Mutations in a minibinder designed against a Bosea MazG-like protein

The surface covered by the binder lay on a MazG-like family protein from Bosea and comprised a largely nonpolar stretch of helix and a long loop rich in aromatic residues, with arginines toward either end. The binder was a helical miniprotein of 86 residues. All structures and outcomes below are computed predictions, untested by experiment.

Target sequence: MSLNLLELRAANKARDAEWVTGGAKLSLAFRGNELAGEIGEACNVIKKLERESLGLVGSRATVEDLAEELADGVICIDLIAMDLGIDLGPTIVGKFNGTSLKRGLKTMLAPSQAVADVLAERGRQVDVEGWTADHDDTHDKGEMAAAALNYAAAAVITTCLNGERYKAGPPLDSMGWAIGWRWARHWWKPGTARRMLVKAAALLIAEIERLDRAATRKAVQP

Starting binder sequence: GPLTEEEEEAVEAQREELEEEAEYYANKVYEYDKQLEALEAKPDMTPEDEEEYNRIERKFWRYNQLYHAVLFRMVQHEAMVDRARR

Here is the predicted structure of the unmutated complex.
């Protein structure tokens, strides 16, 4: 059984409200001091485990004792993040993957920053542009795949053609649309190669989801 | 290996030709886009205005296809040059 960070956050919110009655709000310094205390207790247990392994005289502790102190530390870390509105999941992924990249290591947490950016763009399309499942279902002529193709093609052009090889980069600031663009011209918004690839990937996700919904409807209907 | 001076001159001449062609198509796309914008801004489009819009829109998309085609010819040219320099 695994506990995820969203479940911990929800429980921390609920329990903190029960614990701190009367509307008092614990300061960031108070929570930081609590975290230091829990880490200090963990370090004391680690010392006792080392003492035992060396055969020194003194009180003992167990790995189970350490597990409890580490759990308290994690709970305290989340309480601090809660008070500041920090979303620890994406923060941990970004930091972990950033360290791996800087050090040339291959281990990554999923999702990568690229995947996170694609999901954020997909969310923006829905929340800001109104591109819901019902909206996307009207695009049954391949419009979203065609839009993705156009952005990916522009990213290739931007990457392969630069000012060192051509007098000025390719003229992408005009309204250039590849074969198959079927939307109003104002929807074409080029940018950096990376940004356009993020848009293309989000559009491909939308089209895959549309195809999946259509297949589900056919499987249910006689 | 390295290209000769004649080969380098041919590479640059081809780049210039592709740039000129791309600029021509980009200007046509821009010109037709401005004409479509002017028609879209009209408060009361007549049936004649709608027919003109469709005529210009077909030209817009035709030049847009030519524009993208020449940009990919530029990409292909660079790939061939890179391979020749091996």
């Amino acid at each position: 059984m695994s506990l995820n960070l969203l479940e911990l956050r929800a429980a921390n919110k609920a329990r903190d409200a029960e614990w701190v009655t009367g509307g008092a709000k614990l300061s960031l310094a108070f929570r930081g001091n609590e975290l230091a205390g829990e880490i200090g207790e963990a370090c004391n247990v680690i010392k006792k485990l080392e003492r035992e392994s060396l055969g020194l005289v003194g009180s003992r502790a167990t790995v189970e004792d350490l597990a409890e102190e580490l759990a308290d530390g994690v709970i305290c870390i989340d309480l601090i993040a809660m008070d500041l509105g920090i979303d620890l999941g994406p923060t941990i992924v970004g930091k972990f993957n950033g360290t791996s990249l800087k050090r040339g290591l291959k281990t990554m947490l999923a999702p990568s920053q690229a995947v996170a950016d694609v999901l954020a763009e997909r969310g923006r399309q829905v929340d800001v542009e109104g591109w819901t499942a019902d909206h996307d279902d009207t695009h049954d002529k391949g419009e979203m795949a065609a839009a993705a193709l156009n952005y990916a093609a522009a990213a290739v052009i931007t990457t392969c053609l630069n000012g060192e090889r051509y007098k000025a980069g390719p003229p992408l600031d005009s309204m250039g649309w590849a074969i198959g663009w079927r939307w109003a011209r104002h929807w074409w918004k080029p940018g950096t190669a990376r940004r356009m690839l993020v848009k293309a990937a989000a559009l491909l996700i939308a089209e895959i989801e549309r195809l999946d919904r259509a297949a589900t409807r056919k499987a249910v209907q006689p | 290996g390295p290209l000769t001076e004649e080969e380098e001159e041919a590479v640059e001449a081809q780049r210039e030709e592709l740039e000129e062609e791309a600029e021509y198509y980009a200007n046509k796309v821009y010109e037709y886009d401005k004409q479509l914008e002017a028609l879209e801004a009209k408060p009361d489009m007549t049936p004649e205005d709608e027919e003109e819009y469709n005529r210009i829109e077909r030209k817009f998309w035709r030049y847009n296809q030519l524009y993208h085609a020449v940009l990919f010819r530029m990409v292909q040219h660079e790939a061939m040059v890179d391979r020749a320099r091996r």

Each step mutated the best binder so far, called the reference, and was compared with it. The first reference was the starting design, which could not be placed reliably on the target.

Step 1 introduced Glu37Asp/Trp61Arg, and the predicted result was an improvement in binding. The binder now took a defined position, with its Asp37 forming a salt bridge to target Arg185 and its Arg61 grazing target Trp177. The charge pair may have helped anchor it, although neither mutation was tried alone. Both were carried forward.

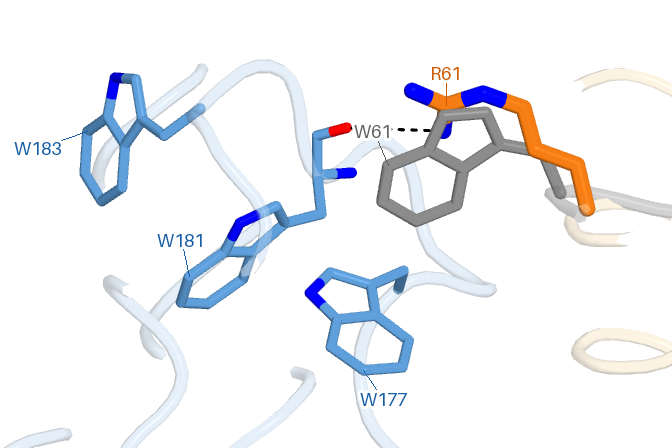
Trp61Arg near target Trp177, Trp181 and Trp183, with the old side chain gray, the new one orange and target residues blue. The close-ups each come from a single predicted structure, whose polar contacts are dashed; the text counts only contacts that most of the models share.

In step 2, modelling suggested that Arg15Tyr/Val29Pro hindered recognition of the target. Binder Tyr15 replaced a like-charge approach to target Arg165 with a hydrogen bond, but Pro29 kept little of valine's contact with target Ser174, and binder Glu78 lost its hydrogen bond to target Tyr166. Proline probably disturbed the first helix, outweighing any gain.

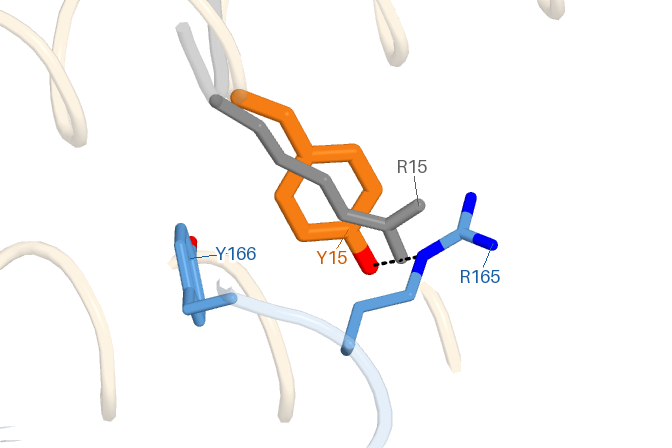
Arg15Tyr beside target Arg165 and Tyr166.

The Val75Ile/Asp82Asn variant of step 3 was expected to bind far less tightly than the reference, and its position became uncertain. Binder Val75 had rested against target Ile157, Cys160 and Leu161, while Asp82 had paired with target Arg165. Isoleucine may have crowded the nonpolar patch, and asparagine lacked the charge for a salt bridge.

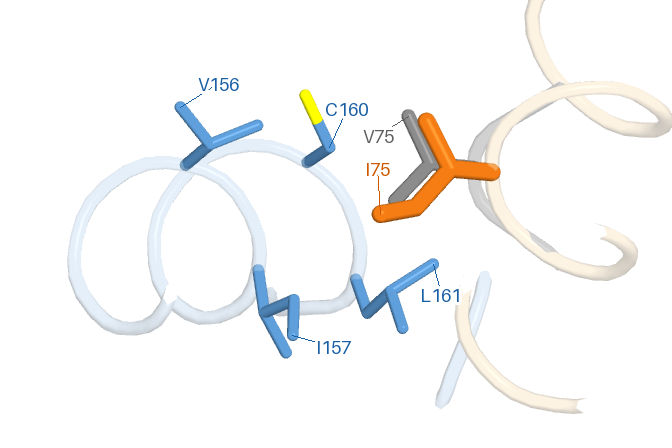
Val75Ile overlaid on the reference pose, with target Val156, Ile157, Cys160 and Leu161.

When Phe72Tyr/Val75Met was introduced in step 4, predicted binding weakened greatly, and no reliable complex emerged. Both positions had faced the target helix, with binder Phe72 against target Ala153 and Ile157. A hydroxyl at 72 or a longer chain at 75 may have fitted this hydrophobic surface poorly.

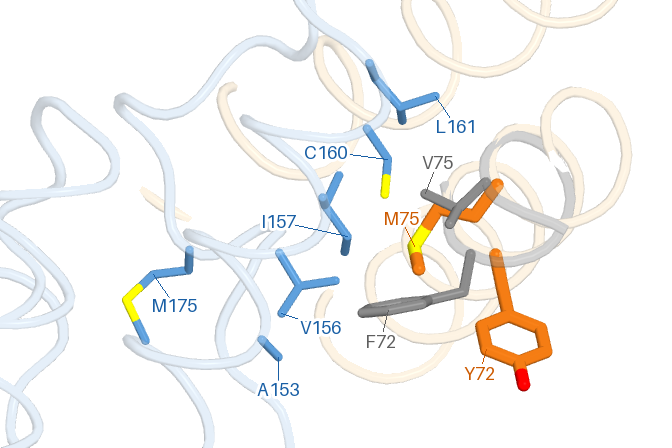
Phe72Tyr/Val75Met near target Ala153, Ile157, Cys160 and Leu161.

In the Gln65Asp/Tyr67Trp variant of step 5, the modelled interaction was severely weakened, leaving the binder's placement unresolved. Binder Gln65 had only brushed target Ala178, whereas Tyr67 had lain against target Pro171, Ser174 and Met175 and hydrogen-bonded to the proline's backbone. The bulkier tryptophan possibly could not reproduce that fit, though the new charge at 65 may also have mattered.

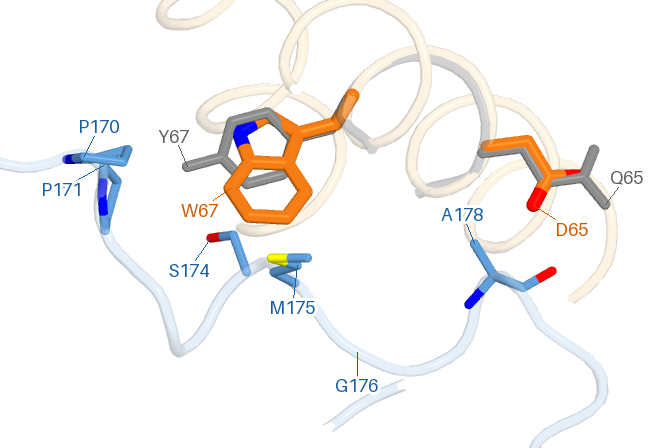
Gln65Asp/Tyr67Trp overlaid on the reference pose, with target Pro171, Ser174, Met175 and Ala178.

With Leu36Glu/Glu78Leu in step 6, the result was a large predicted loss of binding, without a dependable pose. Binder Leu36 had leaned on target Arg185, and Glu78 had made a salt bridge to target Arg165 and a hydrogen bond to target Tyr166. Leucine could supply neither polar bond, and an acid at 36 evidently did not compensate.

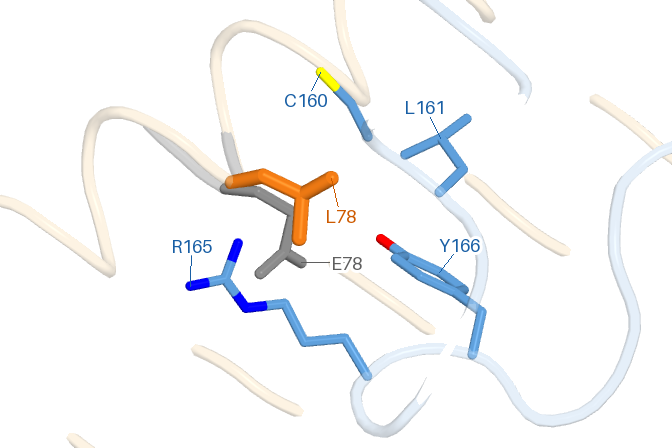
Glu78Leu overlaid on the reference pose, with target Arg165 and Tyr166.

The model indicated that Phe60Met/Leu71Ile, in step 7, strongly hindered recognition, and it could not settle on a complex. Binder Phe60 had contacted target Trp177 and Arg185, and Leu71 had contacted target Ile157, Pro170 and Met175. Both replacements were hydrophobic, suggesting that shape mattered, whether the flat ring at 60 or the branching at 71.

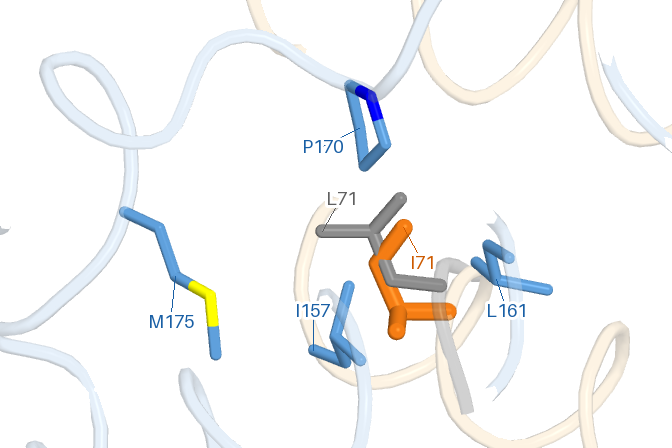
Leu71Ile overlaid on the reference pose, with target Ile157, Pro170 and Met175.

Step 8 produced Phe60Trp/Asp82Glu, which was predicted to bind less tightly than the reference and could not be positioned with confidence. The mutations preserved aromatic character where the binder had met target Trp177 and Arg185, and negative charge where it had met target Arg165. Both side chains grew, however, and either may have been too large.

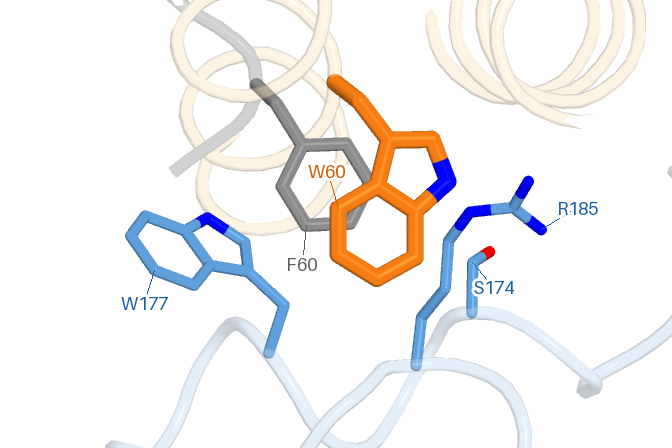
Phe60Trp near target Ser174, Trp177 and Arg185.

On introduction of Asp33Gln/His68Tyr in step 9, computed binding weakened and the binding mode became unclear. Neutral glutamine could not maintain the salt bridge from binder Asp33 to target Arg185. Binder His68 had sat against target Met175 and Ala178, where tyrosine's hydroxyl may have lacked a partner.

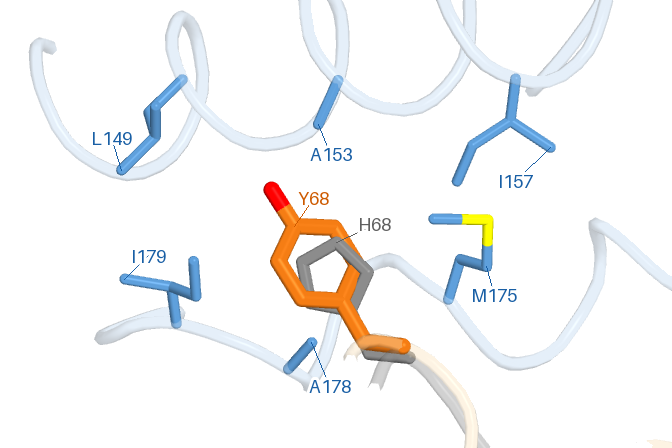
His68Tyr among target Ala153, Ile157, Met175 and Ala178.

In step 10, the Phe60Met/Glu78Lys variant had a weaker predicted interaction and no well-defined orientation. It again removed the ring beside target Trp177 and Arg185, and it put a positive charge where binder Glu78 had paired with target Arg165, plausibly turning attraction into repulsion.

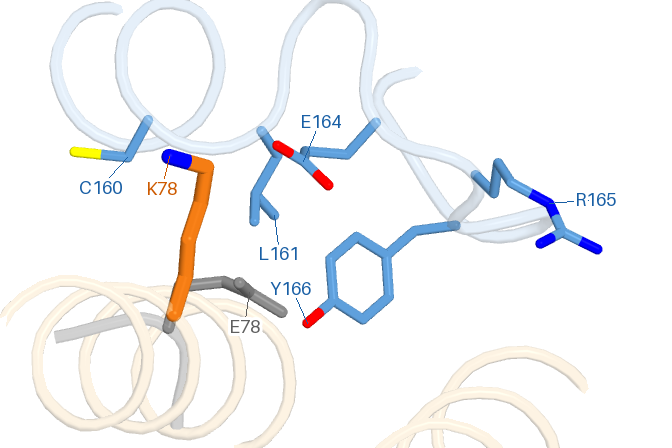
Glu78Lys near target Glu164, Arg165 and Tyr166.

Once Glu19Ile/Val75Ile was in the sequence at step 11, predicted affinity was far lower, and the complex was too uncertain to assign contacts. Binder Glu19 had touched target Tyr166. This second large loss with Ile75 suggested limited room against the target helix, although another mutation accompanied it each time.

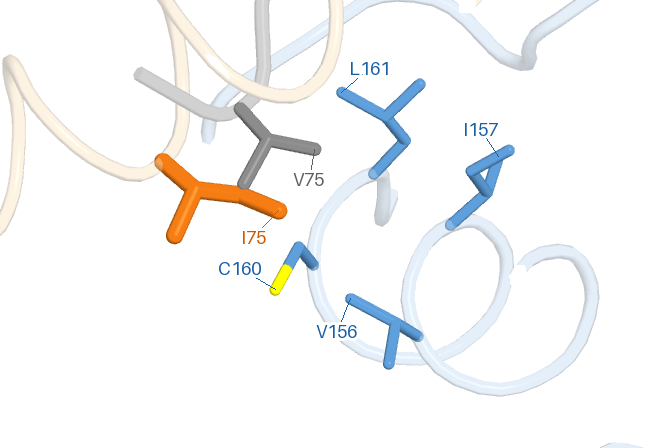
Val75Ile beside target Val156, Ile157, Cys160 and Leu161.

The binder took on Phe60Tyr/Ala79Trp in step 12, giving an improvement in predicted binding. Its Tyr60 preserved the ring contacts with target Trp177 and Arg185, while Trp79 reached target Val156 and Cys160, where alanine had made no consistent contact. Elsewhere, binder Arg15, Arg61 and Asn64 gained contacts, and Val29, Leu71 and Phe72 lost some. Wider hydrophobic coverage was a plausible cause, but the mutations were not separated. This variant became the reference.

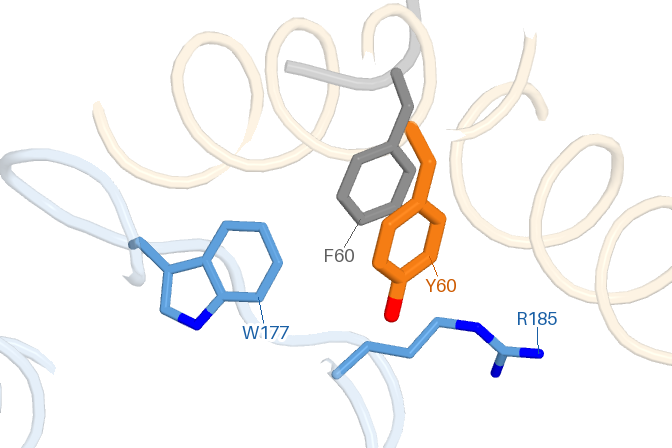
Phe60Tyr beside target Trp177 and Arg185.

For step 13, modelling suggested that Tyr53Trp/Asn64Leu impaired recognition. Binder position 53 lost its marginal contact with target Arg185, and Leu64 only skimmed the loop where asparagine had fitted against target Gly176 and Trp177. Binder Arg61 and Tyr67 also lost contacts with target Trp177 and Met175, respectively. Closer contact between binder Phe72 and the target helix apparently did not offset this loosening.

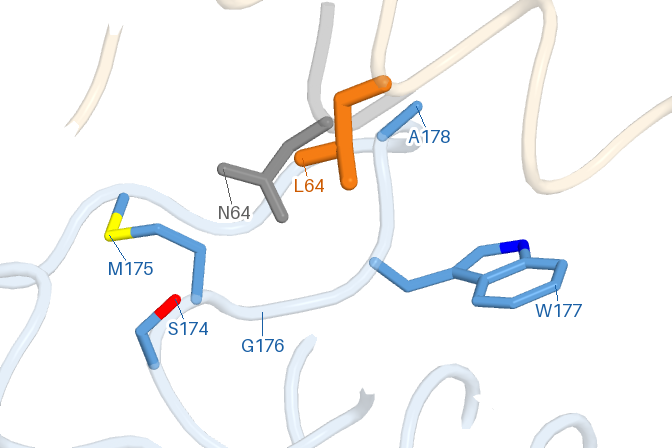
Asn64Leu along target Met175, Gly176, Trp177 and Ala178.

The Glu57Asp/His68Phe variant of step 14 was expected to bind more tightly than the reference. Binder His68 had contacted only target Ala178, but Phe68 also reached target Ala153, Ile157, Gly176 and Trp177. Binder Phe72 gained contact with target Ile157, Asn64 lost target Gly176, and Asp57 scarcely reached target Arg185. A nonpolar ring bridging helix and loop offered a likely explanation, though its effect was not isolated. Both mutations were kept.

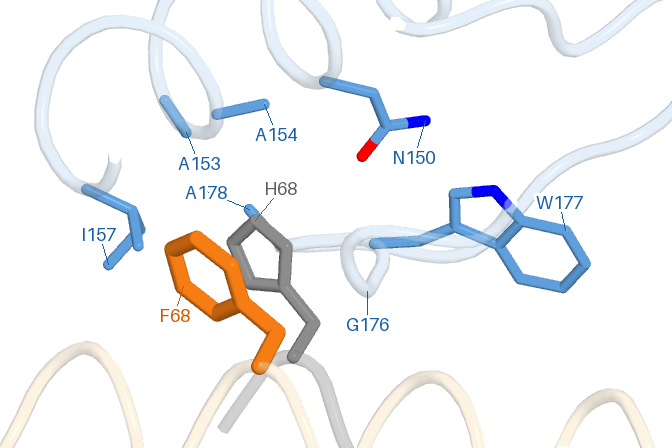
His68Phe among target Ala153, Ile157, Gly176, Trp177 and Ala178.

When Tyr60Lys/Asn64Tyr was introduced in step 15, predicted binding fell sharply and the binder had no reliable placement. Lysine replaced a ring with a positive charge near target Arg185, and tyrosine may have been too bulky for the space binder Asn64 had occupied beside target Trp177.

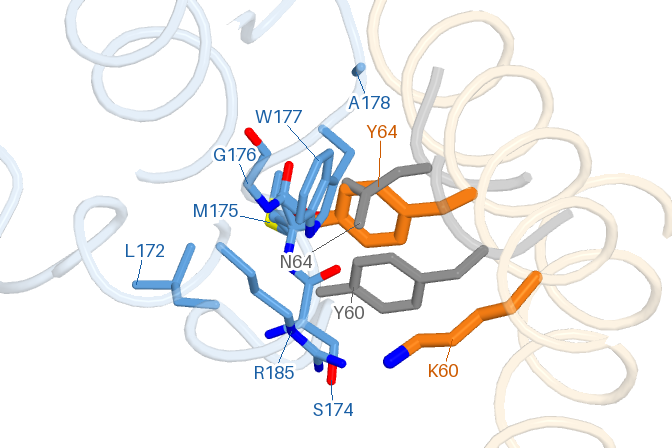
Tyr60Lys/Asn64Tyr near target Gly176, Trp177 and Arg185.

In the Glu23Gln/Pro47Glu variant of step 16, the modelled interaction stayed about the same. Neither binder position consistently touched the target before or after mutation. Binder Asn64 regained contact with target Gly176 without evident benefit, and the reference was retained.

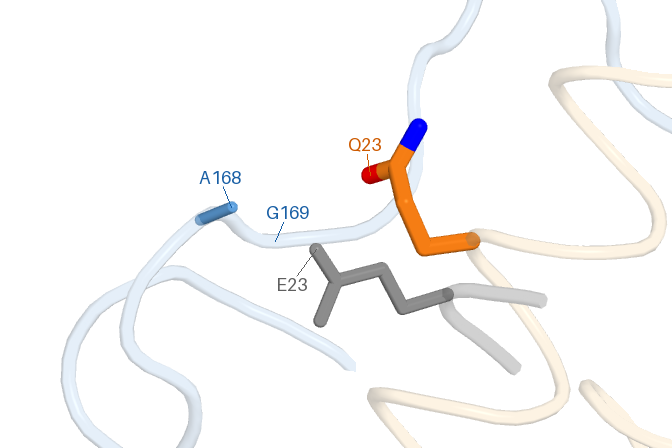
Glu23Gln with target Ala168 and Gly169.

Once Arg15Gln/Asn64Val was in place at step 17, computed affinity was much lower. Binder Gln15 removed the like charge near target Arg165, which gained a salt bridge to binder Glu19. However, Val64 contacted target Met175 instead of Trp177, and binder Tyr60 and Tyr67 lost their respective contacts with target Trp177 and Met175. The disturbed fit along the loop probably outweighed the improved charge pairing.

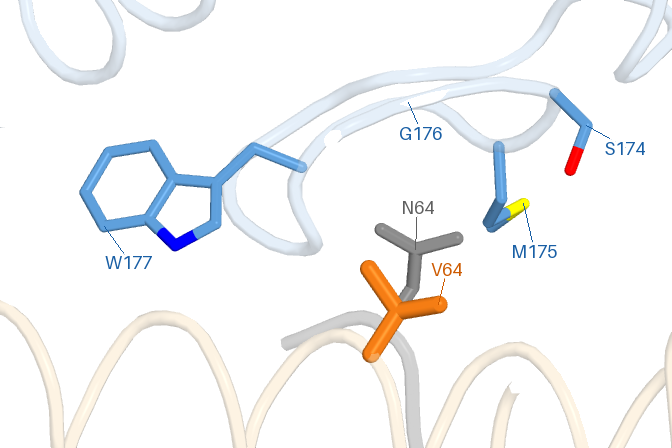
Asn64Val beside target Ser174, Met175, Gly176 and Trp177.

The best design was therefore that of step 14, carrying Glu37Asp/Glu57Asp/Phe60Tyr/Trp61Arg/His68Phe/Ala79Trp. It was predicted to bind far better than the starting design, with moderate confidence in its interface.

Final binder sequence: GPLTEEEEEAVEAQREELEEEAEYYANKVYEYDKQLDALEAKPDMTPEDEEEYNRIDRKYRRYNQLYFAVLFRMVQHEWMVDRARR

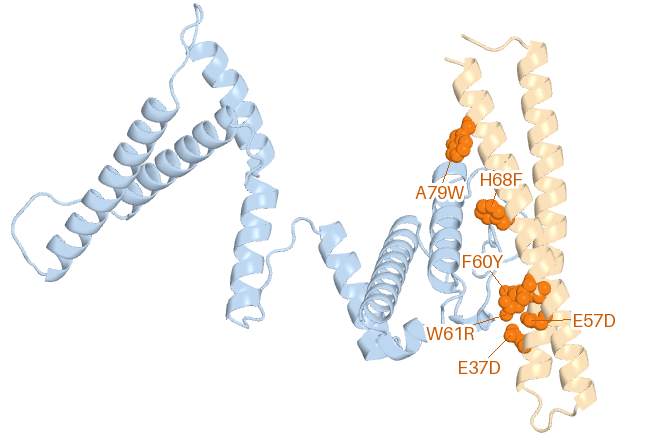
The final complex, with the target pale blue, the binder pale orange and side chains that differ from the start as orange spheres.

Overall, the predictions favored a binder whose second helix laid nonpolar Phe68, Leu71, Phe72, Met74, Val75 and Trp79 over the target helix from Ala153 to Leu161. Along the target loop, they favored binder Tyr60 and a compact Asn64 against target Trp177, Tyr67 against target Met175, and Arg61 hydrogen-bonded to the backbone of target Trp181 and Trp183. On the binder's first helix, acidic Asp33, Asp37 and Glu40 formed salt bridges to target Arg185, with Leu36 alongside.

The predictions disfavored variants with larger residues at binder position 75, methionine, lysine or tryptophan at 60, hydrophobic replacements at 64, proline at 29, or loss of the acids that paired with target arginines. Because mutations were made in pairs, these preferences remained inferences, but together they pointed to closely fitted nonpolar and aromatic side chains flanked by negative charge.